# Mutating a nanobody against a Hahella acetyltransferase

The target is a histone acetyltransferase HPA2/related acetyltransferase from Hahella.

Target sequence, possibly one domain of the protein: MREDADVRFIPLKTNQLSEAFAAYKAGLYTSIDTAFGWDEDYQTQRFHRSYAVEDLYWIFRADNRVGLICYRLLEDALHLHLALIFKEAQRQGLGSQVMEQLRRLTQDNNRPVTLSSFKSNPDAVRFYQRHGYRITGEDAHFFELTRDCNQRD

Starting nanobody, numbered sequentially along the chain: QVQLQESGGGLVQPGGSLRLSCAASGFIFRYMIMSWVRQAPGEGREWVSSIRTYSDSTYYDDSVKGRFTIARDNVKNTLYLLMDSLKSDDTAVYYCTTERNAVTDGPGYIVWGQGTQVTVSS

In silico complex, binder last:
């Protein structure tokens, strides 16, 4: 038996989309409400504009659903849009396991992984850099980060 | 700098057609979900259509289904809205939009263009 079960990404079914929005809200309500104010109709419409069911996956560890991930698989890259670990599952190294699963998903086709992170969240930027991401661009509020599909730690 | 610039609006008679364009720069266009949103005077914003630029998936509000077609050109980084069978109710400023997002922090900023006016009248 492995030390911990690897995480798996299980595709969302169309009939789970409202459940995914509920998970999104549970994970992000406080930060969105603080920054912008939470308007339920607006945030519902925004979720459906920004999250296609084809790009959504549940994160599982063994038989337990522990998070929600949105990634966009392109011919030449994987773009990570959202990775959300449920509050009850936090502090268990799942962030690193998600990054390892993304590495496995992109190895066979030599796809880099791209993502955006706020400049104002240096802890997140350091986390990505520890996992082999480098800053490849920026604008006023965001760094763009890329992990090339090489074999280095 | 992320920029969106719409063009192609104008005055047209009922039943006519227009093609809107939105030139995008400052981000990687082919990763995005791009949208058209419209706003008539004195009214709120109304979502019209969206497209995943990395696939052929398109989405339409019921009021425009069958009349409007959203499209993209990933070489030119350009979003389009082909509007057929226009009605007076379609009169509005049309904006293209996209959303920047931080992976673990959630939504960042909605990027809006300046808008292009569409007026449907006889």
């Amino acid at each position: 038996m492995r030390e911990d079960a690897d995480v798996r990404f299980i595709p969302l079914k169309t009939n789970q989309l409202s459940e995914a929005f509920a998970a999104y809200k549970a994970g992000l309500y406080t930060s969105i409400d603080t920054a912008f104010g939470w308007d339920e109709d607006y945030q519902t419409q925004r979720f459906h504009r920004s999250y296609a069911v084809e790009d959504l996956y549940w994160i599982f560890r063994a038989d337990n659903r522990v998070g929600l991930i949105c990634y966009r698989l392109l011919e030449d890259a994987l773009h990570l849009h959202l990775a959300l670990i449920f509050k009850e599952a936090q502090r268990q190294g799942l962030g690193s396991q998600v990054m390892e699963q993304l590495r496995r998903l992109t190895q066979d086709n030599n796809r880099p992984v791209t993502l955006s992170s706020f400049k104002s969240n240096p802890d997140a930027v350091r986390f990505y850099q520890r996992h082999g991401y480098r800053i490849t661009g920026e604008d006023a509020h965001f760094f763009e980060l890329t992990r090339d599909c090489n074999q280095r730690d | 700098q992320v920029q969106l610039q719409e063009s192609g609006g104008g005055l047209v008679q009922p039943g006519g057609s227009l093609r809107l364009s939105c030139a995008a720069s400052g981000f990687i266009f082919r990763y995005m979900i791009m949208s058209w949103v419209r706003q008539a005077p004195g009214e709120g914003r109304e979502w019209v259509s969206s497209i995943r630029t990395y696939s052929d998936s398109t989405y339409y509000d019921d009021s425009v289904k069958g009349r409007f077609t959203i499209a993209r050109d990933n070489v030119k980084n350009t979003l389009y809205l082909l509007m057929d069978s226009l009605k007076s109710d379609d009169t509005a400023v049309y904006y293209c939009t996209t959303e920047r997002n931080a992976v673990t922090d959630g939504p960042g900023y909605i990027v809006w263009g300046q808008g292009t006016q569409v007026t449907v009248s006889s």

Every structure and every statement about binding here comes from prediction, not measurement.

## Step 1: D105E

D105E, in the binder's CDR3, leaves predicted affinity about the same. Both aspartate and glutamate rest against target F118 and hydrogen-bond to target N121, so the extra methylene appears to add nothing. The starting design remains the baseline.

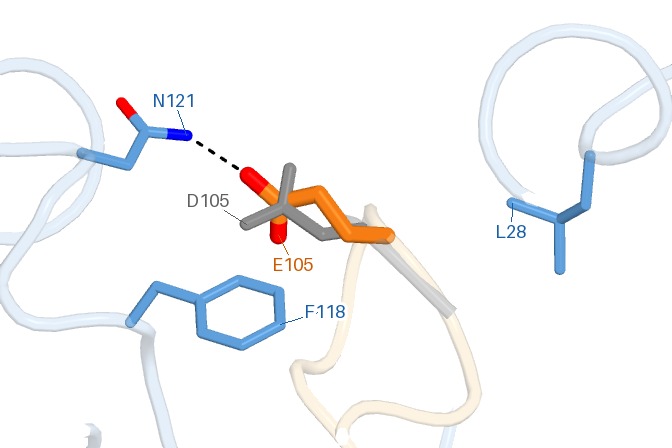
D105E near target L28, F118 and N121, with the old side chain gray, the new one orange and target residues blue. These views use one predicted model apiece and draw its polar contacts as dashes; the text goes by what most predictions agree on, which may be fewer bonds.

## Step 2: S35I

The predicted effect of S35I in CDR1 is neutral. Serine only grazes target R49, whereas isoleucine packs against it, and binder I33 and Y59 also gain contacts. These additions bring no clear benefit, and the mutation is not kept.

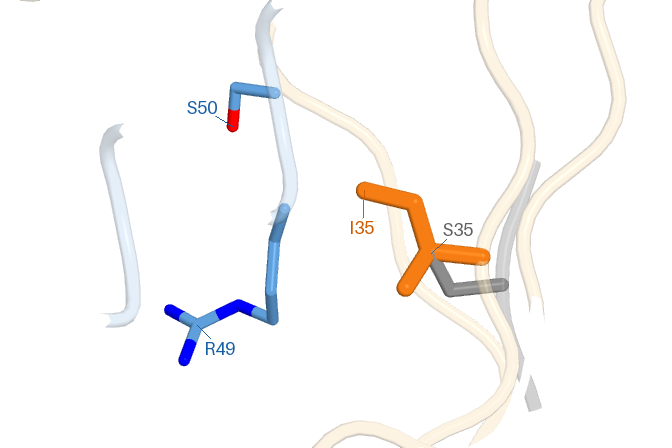
S35I beside target R49 and S50.

## Step 3: R30I

With R30I in CDR1, predicted affinity is lower. Arginine lies against target L74 and forms a salt bridge with D76 in the same loop. Isoleucine cannot pair with the acid and scarcely reaches the leucine, which probably explains the loss. R30 stays.

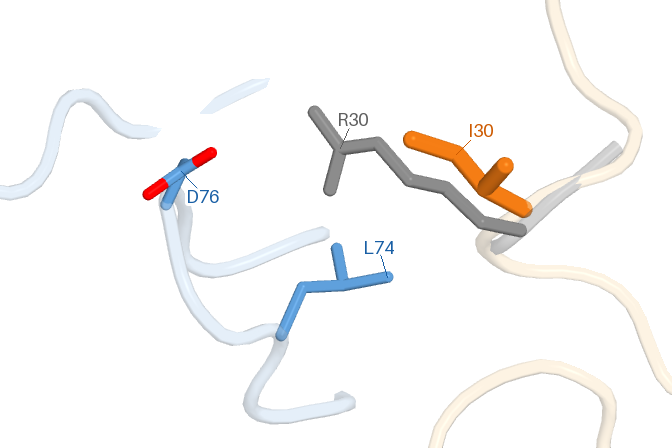
R30I beside target L74 and D76.

## Step 4: T104L

T104L in CDR3 makes little difference to predicted affinity. Threonine brushes target L28, A83, A124 and Y128, while the larger leucine settles against the Y128 ring. This added nonpolar contact brings no evident advantage, so the baseline is unchanged.

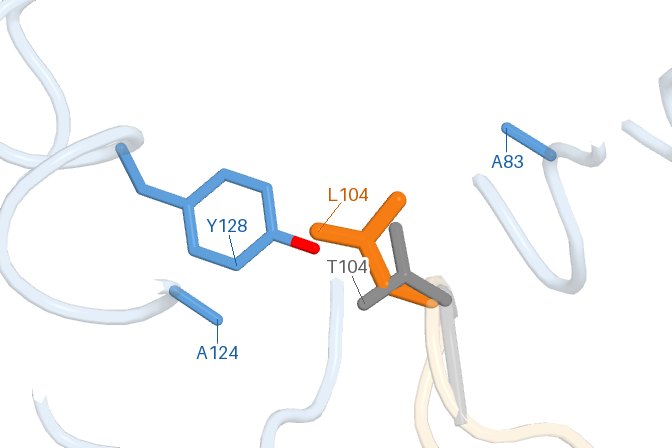
T104L among target A83, A124 and Y128.

## Step 5: R100G and Y109F

The CDR3 double mutant R100G with Y109F is expected to be a much weaker binder. In the baseline, R100 forms salt bridges with target D139 and E144 and touches F142, while binder Y109 lies against target H141 and F142.

The variant cannot be placed reliably on the target, so its contacts are unknown. Removing the positive charge is a plausible cause, but this step cannot separate the two mutations. Neither is kept.

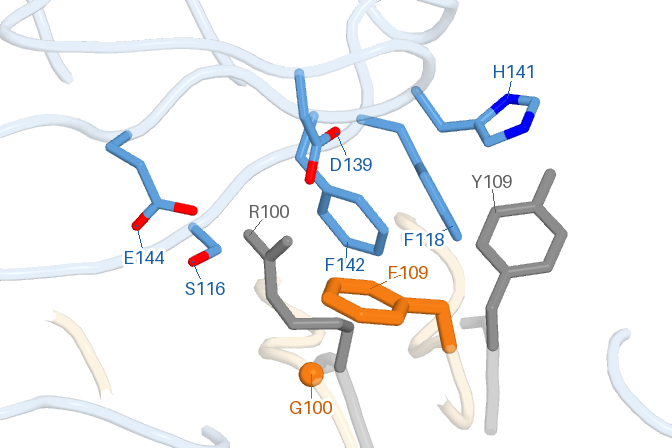
R100G and Y109F, laid onto the earlier design's pose, near target D139, H141, F142 and E144.

## Step 6: N101P

N101P in CDR3 has a negative predicted effect and is discarded. Asparagine packs against target H81 and hydrogen-bonds to its backbone. Proline keeps the packing but loses the bond, and binder R30, Y31 and I33 each lose a contact. Its lack of a hydrogen-bond donor and its constrained backbone may both contribute.

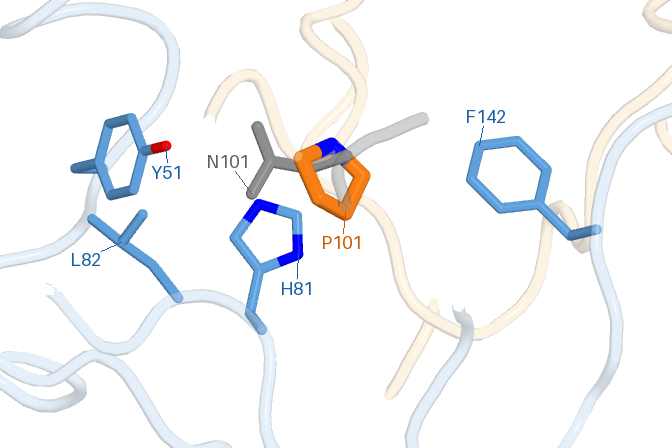
N101P near target Y51, H81, L82 and F142.

## Step 7: S35Y

Predicted affinity holds steady with S35Y in CDR1. Serine's faint contact with target R49 gives way to a hydrogen bond from tyrosine to target S50. Elsewhere, binder R100 gains a bond to target S116, while binder R52 loses its salt bridge to target E54. Position 35 seems tolerant of larger side chains, and the baseline keeps serine.

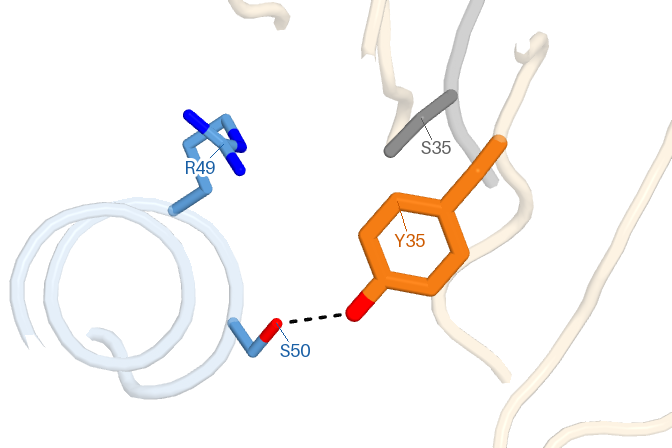
S35Y beside target R49 and S50.

## Step 8: Y54S

Y54S in CDR2 lowers predicted affinity. Tyrosine hydrogen-bonds to target D55 and R72 and packs against both, as well as target L74. Serine retains only a glancing contact with that leucine. A hydroxyl alone appears insufficient without the ring that gives it reach and packing surface, so Y54 is retained.

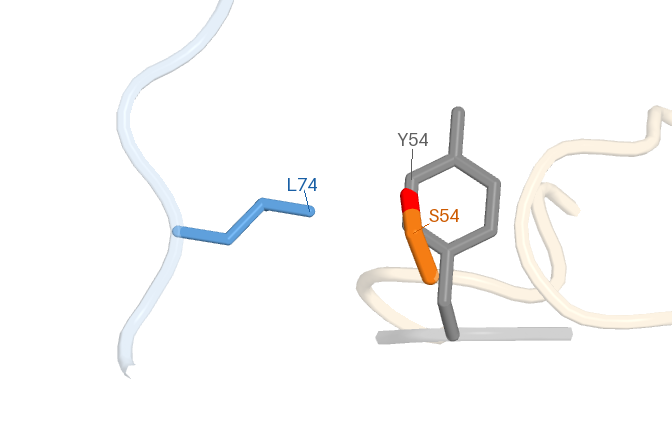
Y54S near target L74, with the old binder laid onto the new pose.

## Step 9: N101S and V103A

Together, N101S and V103A in CDR3 raise predicted affinity. Serine preserves both the packing against target H81 and the hydrogen bond to its backbone that proline lost. Alanine gives up valine's packing with target L82 and A83, but still touches L80 and L115 and keeps the backbone-to-backbone bonds with target A83 and S116. Binder Y59 gains a hydrogen bond to target E54.

Smaller side chains may let the loop sit more easily against these target strands, though neither mutation can be credited alone. The double mutant becomes the baseline.

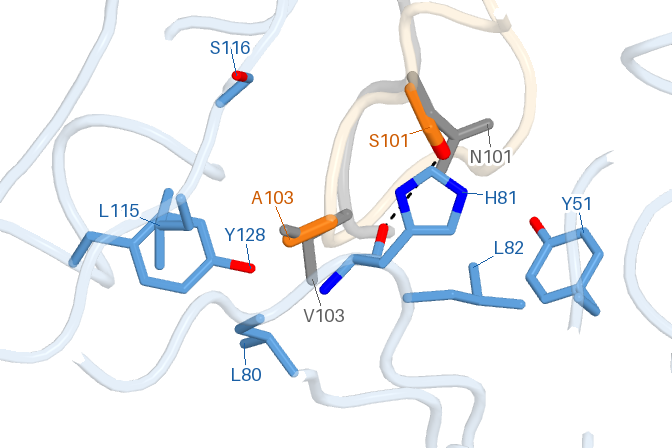
N101S and V103A among target L80, H81, L82, L115 and S116.

## Step 10: I33W

I33W in CDR1 is expected to give a weaker binder. Isoleucine in this baseline contacts target Y51, A52 and R72. Tryptophan lies against target R49, S50 and A52 and bonds to the R49 backbone, while binder Y54 loses its hydrogen bond to target R72. The bulky ring may disturb the local fit, and I33 stays.

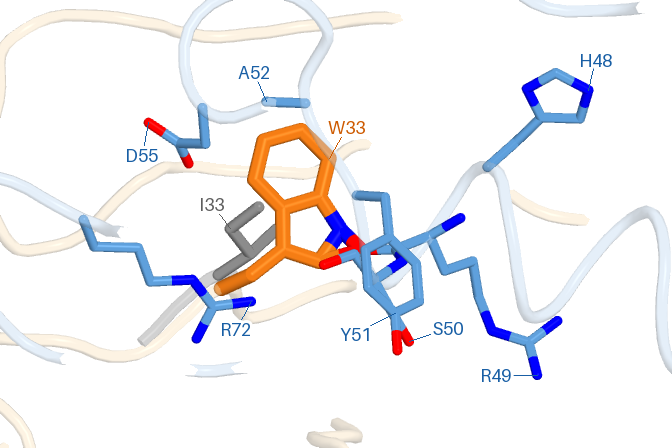
I33W among target R49, S50, Y51, A52 and R72.

## Step 11: P107I

The predicted effect of P107I in CDR3 is positive. Proline contacts target Y24, I32 and R46, whereas isoleucine reaches target A35, F36 and F118. Binder S101 lets go of target H81, which now bonds to binder E99, and the backbone of binder D105 bonds to target S31.

Replacing the rigid ring with a branched hydrophobe may allow a better arrangement of the whole loop. P107I joins the baseline.

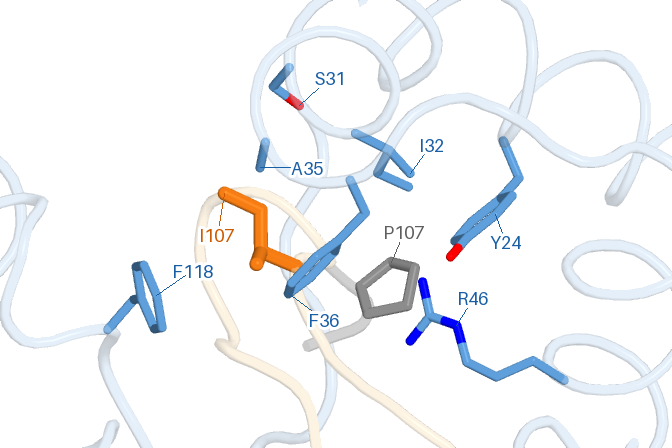
P107I among target Y24, I32, A35, F36, R46 and F118.

## Step 12: I110T

Predicted affinity is higher with I110T in CDR3. Isoleucine packs against target Y42 and R46. Threonine trades that packing for hydrogen bonds to target Y42 and R49, while keeping its own backbone bond to Y42. Binder E99 gains a salt bridge to target R49, though it loses bonds to target S50 and H81.

A small hydroxyl-bearing residue seems to suit this polar helix face better than a hydrocarbon. I110T is carried forward.

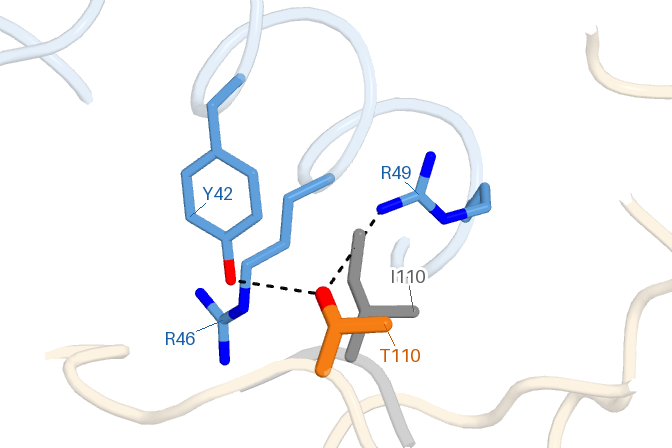
I110T beside target Y42, R46 and R49.

## Step 13: G106P

G106P in CDR3 reduces predicted affinity. The glycine backbone hydrogen-bonds to target Y24 and R46. Proline adds packing against target Y24, L28 and L82 but loses the Y24 bond, and binder S101, A103 and I107 each give up a contact. Glycine's backbone freedom may matter more than the added surface, so it stays.

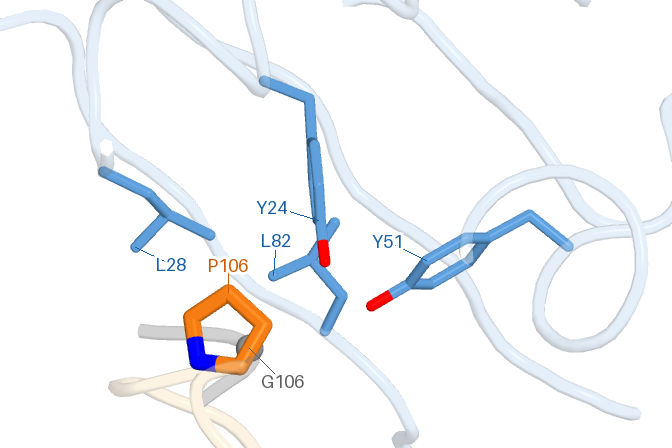
G106P near target Y24, L28, Y51 and L82.

## Step 14: A102Y

The CDR3 variant A102Y is expected to bind more weakly and is set aside. Alanine touches target F118, and tyrosine extends this to target F142. However, binder I107 loses its contact with F118, and binder G106 its backbone bond to target R46. The large ring may gain its place at the expense of the rest of the loop.

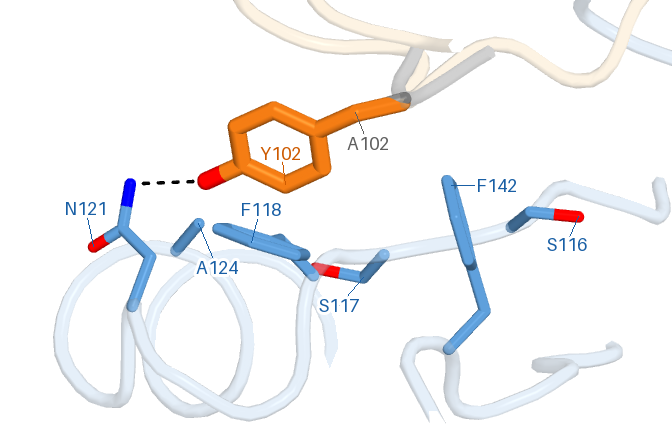
A102Y near target S117, F118 and F142.

## Step 15: T97E

For T97E, at the base of CDR3, the predicted effect is negative. Threonine hardly meets target R49, whereas glutamate forms a salt bridge with it. Meanwhile, binder E99 loses its own bridge and packing to that arginine, and framework W47 loses contact with it too. The new acid appears to compete for a partner that is already engaged, and T97 remains.

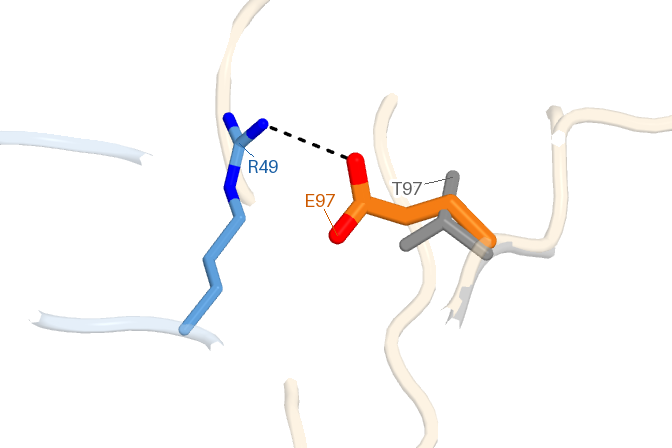
T97E beside target R49.

## Step 16: R100N

Predicted affinity is far lower with R100N in CDR3. Asparagine keeps the backbone bond to target R46 and the packing against target F142, but loses the salt bridges to target D139 and E144 and the hydrogen bond to S116. This points to arginine's charge and reach as the important features, consistent with step 5. The baseline keeps R100.

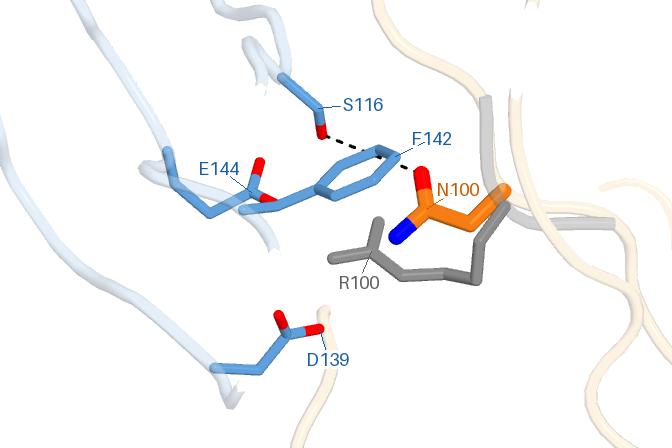
R100N among target S116, D139, F142 and E144.

## Step 17: E99G

E99G in CDR3 has a strongly negative predicted effect and is not kept. Glutamate forms salt bridges with target R46 and R49 and packs against them and S50. Glycine makes no lasting contact, and binder S101 and T110 also lose their bonds to these arginines. The acid probably organizes a wider polar network, though added flexibility may also play a part.

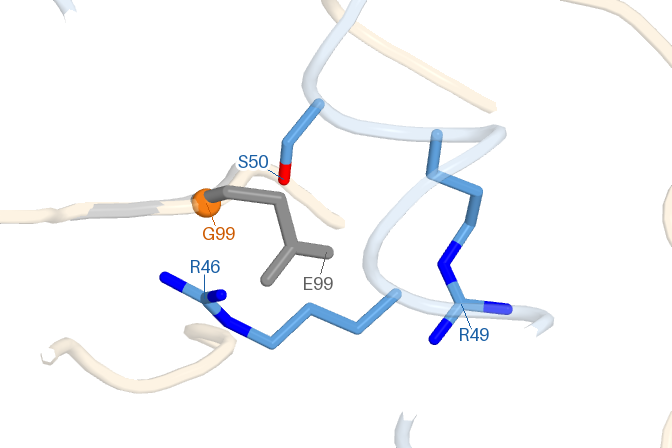
E99G beside target R46, R49 and S50.

## The design with N101S, V103A, P107I and I110T

The best design is the baseline reached in step 12. It is expected to be a much stronger binder than the starting nanobody, and its interface is modelled with confidence.

Final sequence: QVQLQESGGGLVQPGGSLRLSCAASGFIFRYMIMSWVRQAPGEGREWVSSIRTYSDSTYYDDSVKGRFTIARDNVKNTLYLLMDSLKSDDTAVYYCTTERSAATDGIGYTVWGQGTQVTVSS

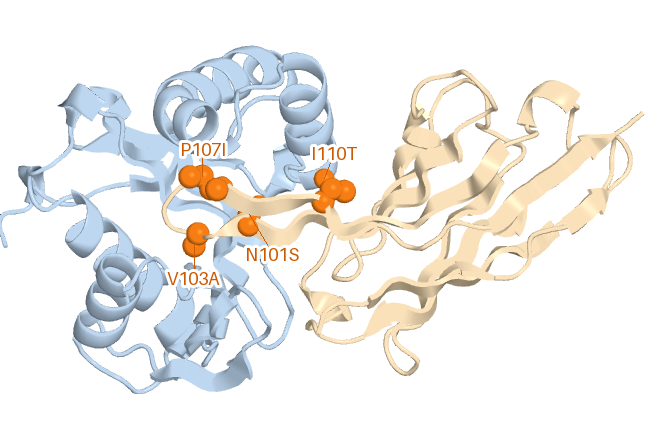
The whole final complex, with the target pale blue, the binder pale orange and side chains that differ from the start as orange spheres.

## What this target wants from a binder

The predictions most clearly favor two opposite charges in CDR3: E99 facing target R46 and R49, and R100 reaching target D139 and E144. Outside that loop, they favor arginine at binder position 30 beside target D76, and tyrosine at 54 against target D55, R72 and L74.

Around the CDR3 charges, the favored binder residues are mostly compact: serine at 101 and alanine at 103, tested as a pair, with alanine at 102 and glycine at 106. Position 110 suits threonine, which hydrogen-bonds to target Y42 and R49. Position 107 suits the hydrophobic isoleucine, whose partners shift between models and are target L28, I32 and F118 in the final complex. The substitutions tried at binder positions 35, 104 and 105 make little difference.

The predictions argue against removing the binder's paired charges, shrinking Y54, placing proline at 101 or 106, putting large aromatic rings at 33 or 102, or adding a competing acid at 97. A new contact is best judged together with what its neighbors lose.